Side-chain changes in a minibinder against Chitinophaga RfaH

Target, the transcription elongation factor and antiterminator RfaH (possibly a single domain of it): MCVSSPEEKWLVVYTKPKLEKKIAAEIASMAYECYLPLYTVARKWSDRIKRLRQPLFPNYLFVKINPREKFRVLSANGVIRLVAFKGEPVAVSDEEIARIRMIETAGCEITREHNYCIGEKVKVVEGVLSGLEGILVKRHTDKRFVVQLPLINQSIGVEIPMHCLERVS

Starting binder, 67 residues: SEDAFFNFLWQFLKKNPKLHKKFLKELKKNPGVKTVEDYIELMRKVLKKYFPELLEYFEKQVKIIFQ

A model of the two together, with the target as the first chain:
Amino acid sequence: MCVSSPEEKWLVVYTKPKLEKKIAAEIASMAYECYLPLYTVARKWSDRIKRLRQPLFPNYLFVKINPREKFRVLSANGVIRLVAFKGEPVAVSDEEIARIRMIETAGCEITREHNYCIGEKVKVVEGVLSGLEGILVKRHTDKRFVVQLPLINQSIGVEIPMHCLERVS
Amino acid sequence: SEDAFFNFLWQFLKKNPKLHKKFLKELKKNPGVKTVEDYIELMRKVLKKYFPELLEYFEKQVKIIFQ
């Protein structure tokens, strides 16, 4: 088991399309902690439902490394870049990673949303996702609870009953 | 310090995309490159072969970092 040091940080890897799983496996083979969140998509196939595991955030995965190891990660085949702000790789907090893990394991219906969403800030107050913050986005005839990851300009919708949500001021 | 070297390396490669590509290719071929000294030697190899005009600058910056 790799012991996390205070100098290790979660960095965000931007990848070529559809290579997320392959890159995650290559990074893991380097003994780096790697997280590729997935979700299940059901697709009908004749008389059957076919279940597919797809990246929750297409083209992105997370690695927890000492930032000096970033060049080794960049050398993996299919890695395009590390997400950066003002030329420096952006760190994602352990708390943010934990939020993504909560969503991944909750068993709730997941939809991919447009990367630009506007809505009222809300917090989940009941159920398995209690404590999770997001926005309530109006769509046509309904409202959706949406979790935004601004660092990668991605948003996902999570099916949550309206009574489980409260406004956050 | 070692952190200063890796920060310099990041900026140096970012400003030189063709060098960056060659360096990453060579790094992948050399899984034994781990220490700062290993990275410096790998960069020297790449610069001597592909970008000799940048070698003196690189050596000067390394010297400044580890004075």

The site centers on a helical stretch of the target bearing Arg68, Lys70, Phe71, Arg72, Leu74 and Ser75. Around it lie helical Glu26, Leu82 on a strand, and loop residues Ala76, Asn77, Gly87, Glu88 and Pro89. The binder meets it mainly with its first two helices and the loop after them.

All structures, and all verdicts on whether binding rises, falls or holds, come from computation rather than measurement. Each variant is built from and compared with the reference, the best design so far. Changed residues always belong to the binder, and their contact partners to the target.

1. W10Y + L24I + L27I + Q61A. Trp10, in helix 1, lies against target Lys70, Phe71, Leu74, Leu82 and Pro89 and hydrogen-bonds to the Gly87 backbone. In helix 2, Leu24 touches Phe71, Leu74 and Ser75, while Leu27 touches Phe71 and Arg72. Gln61, in helix 4, has no lasting contact. The variant ranks far worse and has no reliable bound structure. A smaller ring and two β-branched side chains may fit poorly around Phe71.

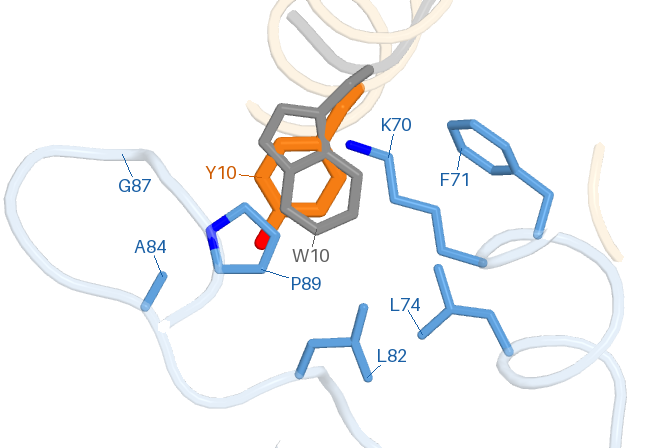
W10Y near target Phe71, Leu74 and Gly87, with the old side chain gray, the new one orange and target residues blue. In every panel, a dashed line is a polar contact in that particular model; the text counts only contacts that most of the models share.

2. W10Y + K14L + K28M. Besides the tryptophan, this replaces Lys14, which hydrogen-bonds to the target's Gly87 backbone, and Lys28, which forms a salt bridge with Glu26 and rests on Ser75. The set is predicted to be very harmful, and the binder's placement is uncertain. Neither leucine nor methionine can make those polar links, which may compound the loss of the indole ring.

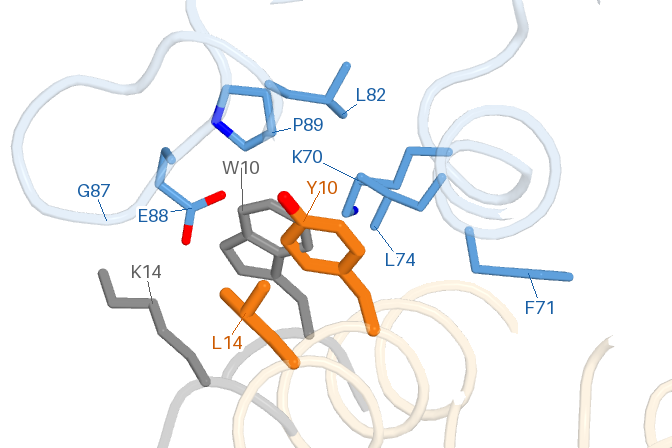
W10Y and K14L with target Phe71, Gly87 and Glu88.

3. Q11P + K14Q + Y39V. Gln11 hydrogen-bonds to target Glu88, Lys14 to Gly87, and Tyr39 of helix 3 grazes Phe71 and Arg72. This variant ranks much lower, with no dependable binding mode. Proline lacks a backbone amide hydrogen and could distort helix 1 right beside Trp10.

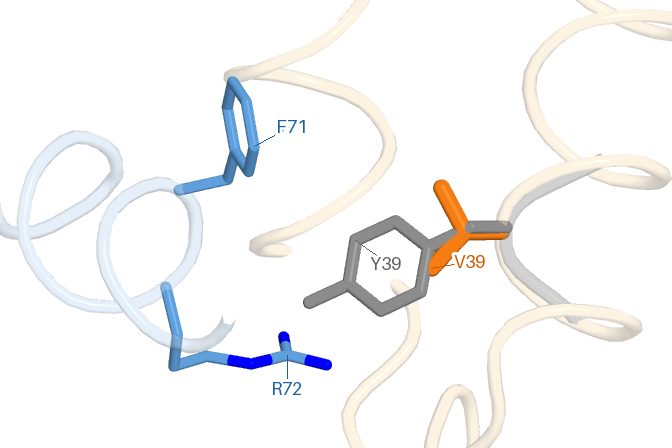
Y39V laid onto the reference pose, with target Phe71 and Arg72.

4. Q11R + L13F + L27N + Y39L. Gln11 bonds to target Glu88, Leu13 and Leu27 press on Phe71, and Tyr39 sits at the fringe. Together the changes are predicted to destabilize the complex greatly, and no clear arrangement emerges. Arginine could in principle pair with Glu88, but a bulkier residue at 13 and a polar one at 27 may spoil the enclosure of Phe71.

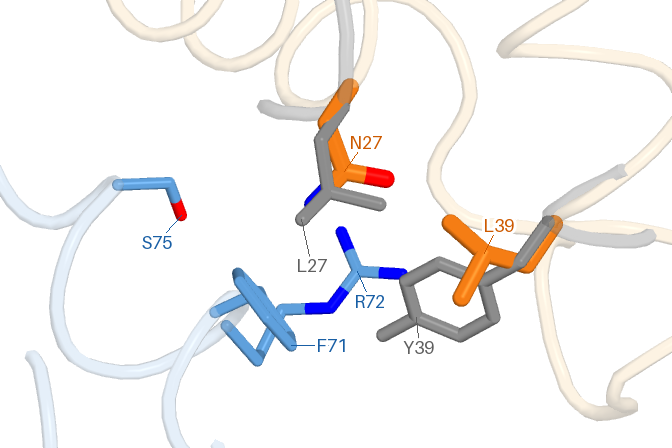
L27N and Y39L laid onto the reference pose, with target Phe71, Arg72 and Ser75.

5. F6R + L9F + L27N + N30D. Phe6 lies on target Arg68 and Phe71, and Leu9 and Leu27 also touch Phe71. The backbones of Leu27 and loop residue Asn30 hydrogen-bond to Arg72. The result ranks far worse and cannot be placed with confidence. Arginine at 6 would bring like charge close to Arg68, a plausible penalty on top of the altered packing.

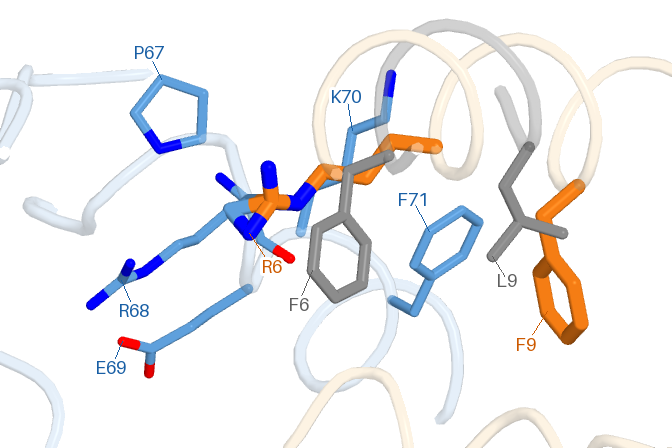
F6R and L9F beside target Arg68 and Phe71.

6. W10P + K14T + H20D + K28Y. Trp10 and Lys14 hold the target's Gly87 loop, His20 in helix 2 brushes Leu74, and Lys28 pairs with Glu26. The variant ranks lower and binds in a different pose. Pro10 and Thr14 make no steady contact, and Asp20 forms a salt bridge with target Arg99. Tyr28 hydrogen-bonds to the target's own Trp10, Lys64 and Asp94 and leans on Asp94 and Ile97. These contacts apparently do not make up for the original interface.

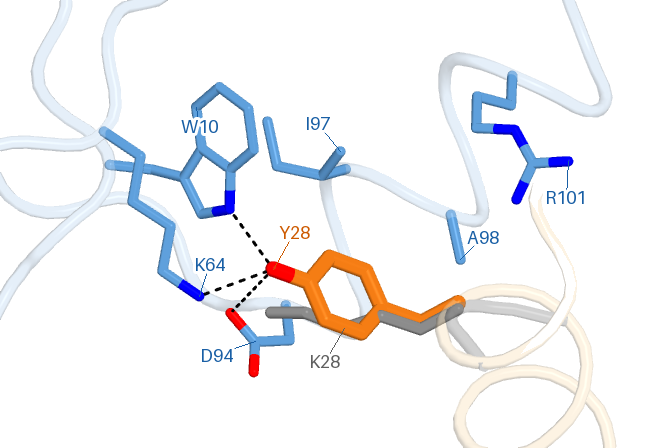
K28Y with the old binder laid onto the new pose, near target Trp10, Lys64, Asp94 and Ile97.

7. F6Y + L9M + L27K + P31A. Phe6, Leu9 and Leu27 all touch target Phe71, with Phe6 also on Arg68, and loop residue Pro31 skims Arg72. The combination is predicted to be strongly harmful, leaving the bound structure unresolved. Lys27 is a likely liability, since it would put a positive charge between a nonpolar ring and Arg72.

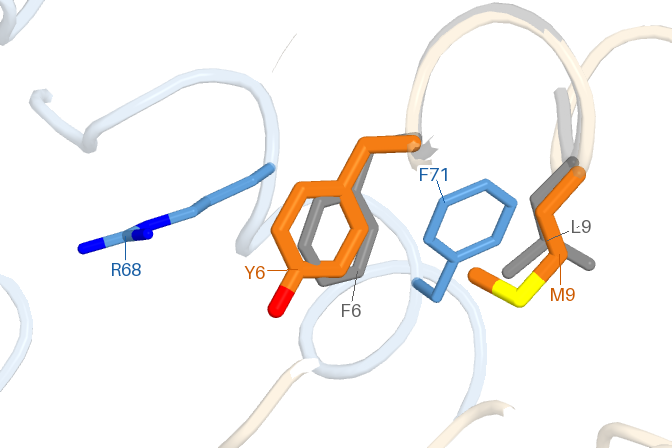
F6Y and L9M laid onto the reference pose, with target Arg68 and Phe71.

8. W10Q + P31Y + V33W. Trp10 spans the surface from target Phe71 to Pro89, Pro31 lies at the edge of Arg72, and the Val33 backbone hydrogen-bonds to that arginine. The variant ranks much worse, without a trustworthy pose. Glutamine can donate a hydrogen bond but lacks the broad face of tryptophan, and two large rings may also reshape the binder's loop.

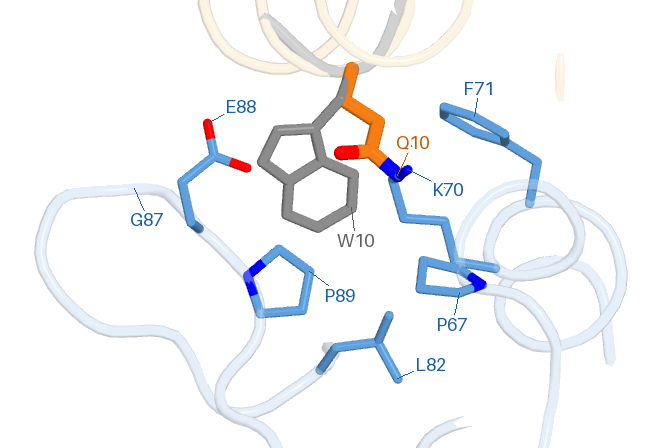
W10Q laid onto the reference pose, with target Phe71, Leu82, Gly87 and Pro89.

9. F6Y + K14I + I64E. Phe6 contacts target Arg68 and Phe71, Lys14 bonds to the Gly87 backbone, and Ile64 in helix 4 has no regular partner. This variant ranks higher and becomes the reference. Tyr6 stays on Arg68 but no longer on Phe71, Ile14 packs against Gly87 in place of the hydrogen bond, and Glu64 remains off the interface. Tyrosine's electron-rich ring may suit the arginine, though no change can be credited alone. F6Y also appears in variant 7, whose loss therefore probably comes from its other changes.

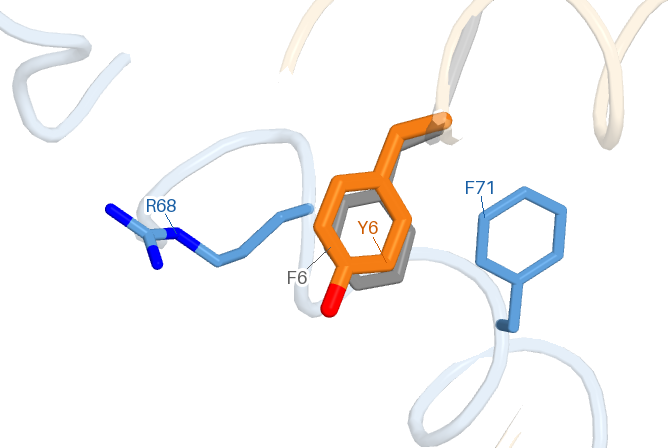
F6Y beside target Arg68 and Phe71.

10. Y6I + W10M + L24E + K28Q. Tyr6 rests on target Arg68, Trp10 and Leu24 on Phe71 and its neighbors, and Lys28 pairs with Glu26. The prediction is a severely destabilized complex with no settled geometry. Two aromatic rings and a salt bridge go at once, and Glu24 would probably pay to bury its charge against Phe71 and Leu74.

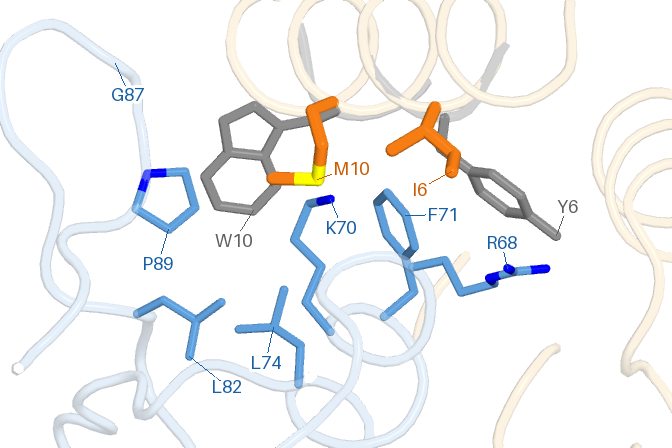
W10M and Y6I laid onto the reference pose, with target Arg68, Phe71 and Gly87.

11. K15E + N16R + H20F + Q61A. Of these residues, Lys15 ends helix 1, Asn16 follows in a loop, and only His20 reaches the target, lightly, at Leu74. The set is predicted to be helpful and is carried forward as the new reference. Phe20 packs against target Phe71 and the binder's unchanged Phe23 joins it, while Trp10 loses contact with Leu82. Glu15, Arg16 and Ala61 stay clear of the target. Fuller nonpolar enclosure of Phe71 is the likeliest reason, although H20F is not tested alone.

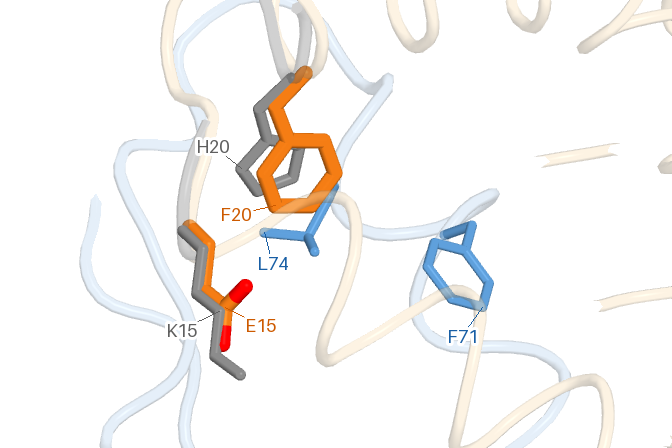
H20F and K15E, with target Phe71 and Leu74.

12. L9Y + L24Y + K28E. Both leucines flank target Phe71, and Lys28 supplies the salt bridge to Glu26. The variant ranks far below the reference, and its docking is indeterminate. Tyrosines may be too large for these positions, and Glu28 would turn attraction to Glu26 into repulsion.

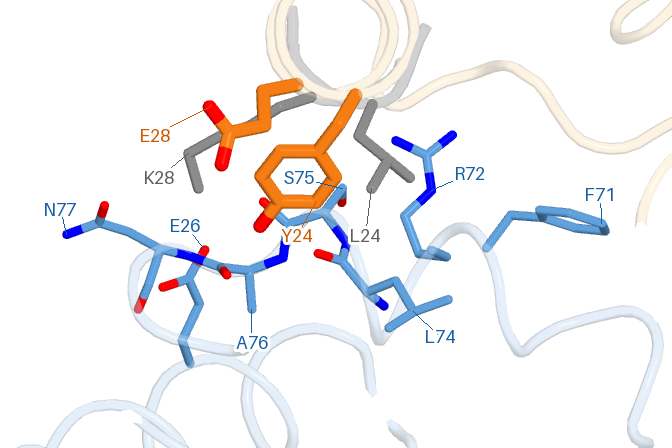
L24Y and K28E laid onto the reference pose, with target Glu26, Phe71 and Ser75.

13. W10Y + F20Q + L24A + L27I. All four original side chains touch target Phe71, and Trp10 also bonds to Gly87. The variant ranks worse. Tyr10 keeps Lys70, Phe71 and Leu74 but leaves Pro89, and bonds to the Leu82 backbone instead of Gly87. Gln20 bonds to the Ile80 backbone, Ala24 retains only Ser75, and Ile27 lies on Arg72 and Ser75. The binder's Tyr6 shifts from Arg68 to Phe71, and its Glu2 and Asp3 lose salt bridges to Arg68. New hydrogen bonds, including those from Lys28 to Ser75 and Pro31 to Arg72, seem not to offset these losses and the thinner cover over Phe71.

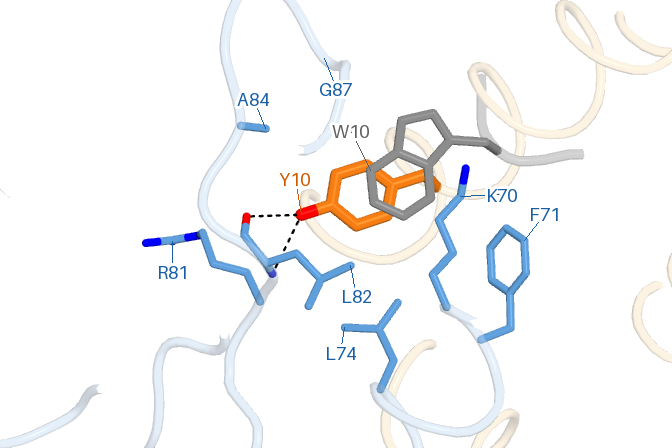
W10Y with target Lys70, Phe71, Leu74 and Leu82.

14. E2G + Y6Q + V33H + Y39E. Glu2 and Tyr6 engage target Arg68 by charge and by packing, the Val33 backbone bonds to Arg72, and Tyr39 is marginal. These changes are predicted to do substantial harm, and no credible pose results. Removing both a carboxylate and a ring from Arg68 probably loosens the start of helix 1.

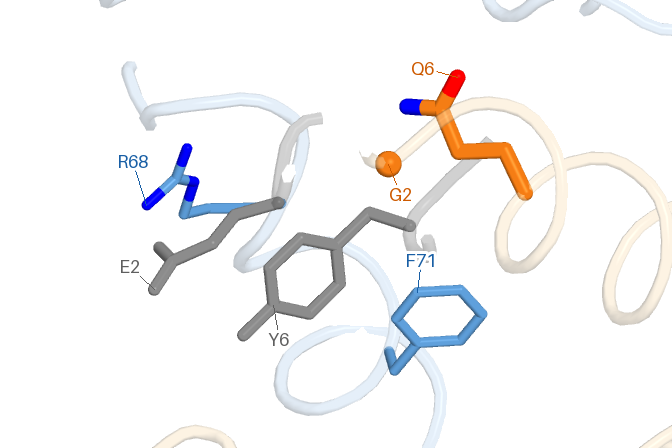
Y6Q and E2G laid onto the reference pose, with target Arg68 and Phe71.

15. E2N + K28Y + P31W. Glu2 and Lys28 form salt bridges with target Arg68 and Glu26, and Pro31 just reaches Arg72. The variant ranks much lower, its position on the target in doubt. Neutral replacements give up both ion pairs, which may help orient the two helices.

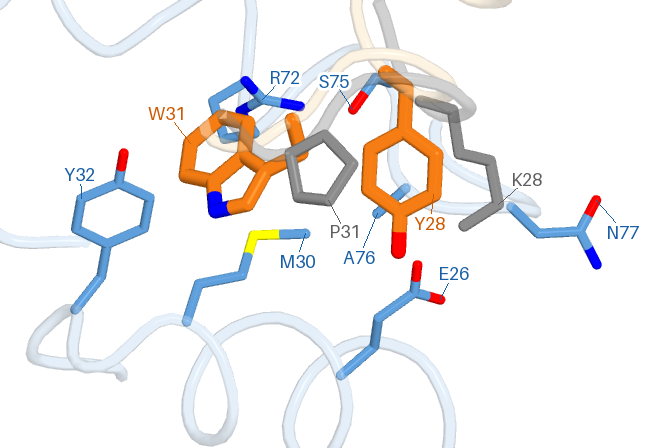
K28Y and P31W laid onto the reference pose, with target Glu26, Arg72 and Ser75.

16. L9F + L27I + N30H. Leu9 and Leu27 contact target Phe71, and the backbones at 27 and 30 bond to Arg72. A large destabilization of the complex is predicted. Yet Phe9 still touches Phe71, both backbone bonds persist, and Pro31 adds another to Arg72. Ile27 stays on Arg72 but loses Phe71, as in variant 13, suggesting that leucine's shape matters here. The contacts do not explain the size of the drop.

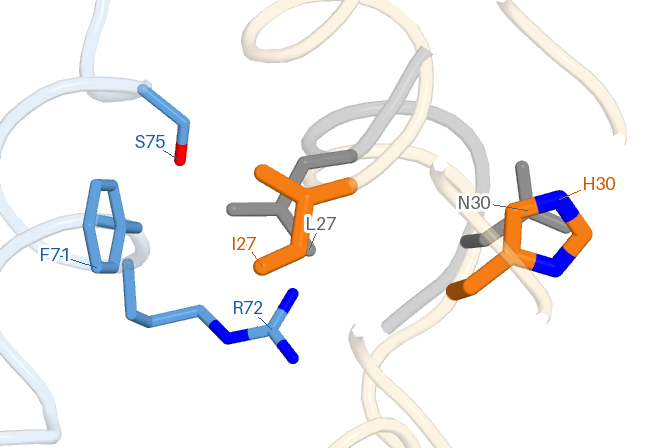
L27I and N30H with target Phe71, Arg72 and Ser75.

17. E2Q + Y6E + P31L. Glu2 pairs with target Arg68, Tyr6 lies against it, and Pro31 borders Arg72. The variant ranks far worse and lacks a well-defined bound state. Moving the negative charge from position 2 to 6 sacrifices the ring, and charge alone may be a poor substitute for that packing.

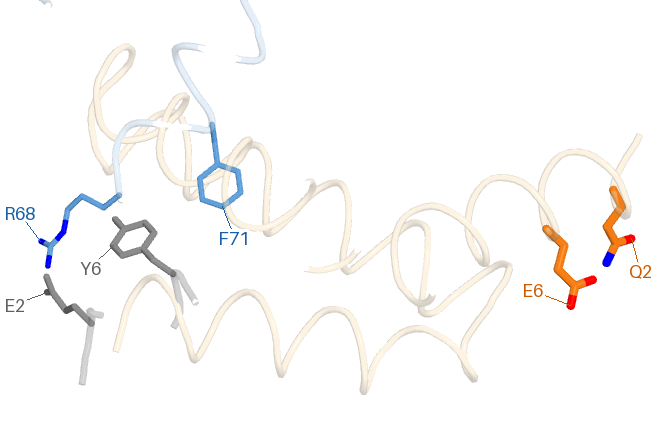
E2Q and Y6E laid onto the reference pose, with target Arg68 and Phe71.

18. D3S + L13D + F20K. Asp3 forms a salt bridge with target Arg68, while Leu13 and Phe20 help enclose Phe71. The set is predicted to be highly harmful, and the binder finds no reliable position. Charged side chains would be costly to bury against Phe71, and serine cannot keep the ion pair.

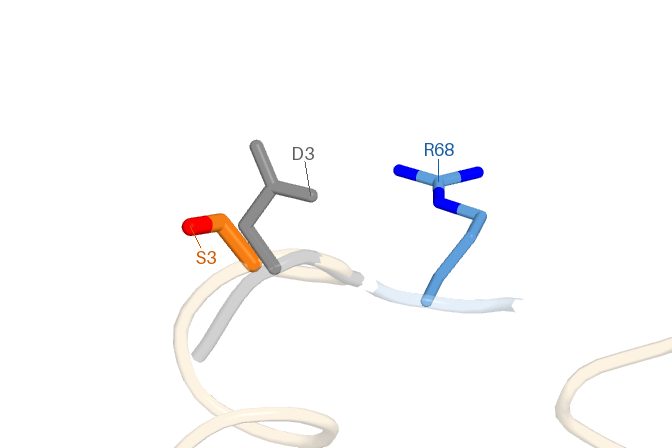
D3S laid onto the reference pose, with target Arg68.

Variant 11 is the best design overall, carrying F6Y + K14I + K15E + N16R + H20F + Q61A + I64E. It ranks far better than the starting binder, and its interface is predicted with confidence.

Final binder: SEDAFYNFLWQFLIERPKLFKKFLKELKKNPGVKTVEDYIELMRKVLKKYFPELLEYFEKAVKEIFQ

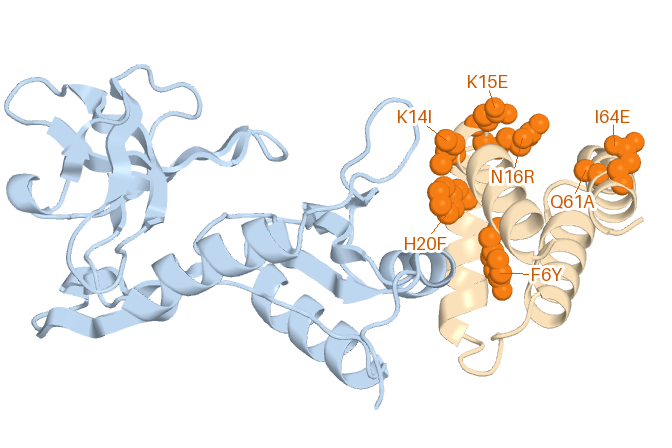
The whole final complex, with the target pale blue, the binder pale orange and side chains that differ from the start as orange spheres.

Because changes always come in groups, preferences at single positions remain inferences. The predictions chiefly favor a nonpolar enclosure for target Phe71, built from binder leucines at 9, 13, 24 and 27, phenylalanines at 20 and 23, and tryptophan at 10. That tryptophan also reaches Lys70, Leu74 and Pro89 and bonds to the Gly87 backbone, and every variant replacing it ranks lower.

Around this core, the predictions favor acidic side chains at binder positions 2 and 3 and an aromatic ring at 6 for target Arg68, glutamine at 11 for Glu88, and lysine at 28 for Glu26. Target Arg72 is held by the binder backbone at 27, 30 and 33, so the shape of that loop appears worth preserving. Positions 14, 15, 16, 61 and 64 tolerate the changes carried forward. The predictions argue against charged or polar side chains facing Phe71, larger rings or isoleucine in place of the contacting leucines, proline within helix 1, and loss of the flanking salt bridges.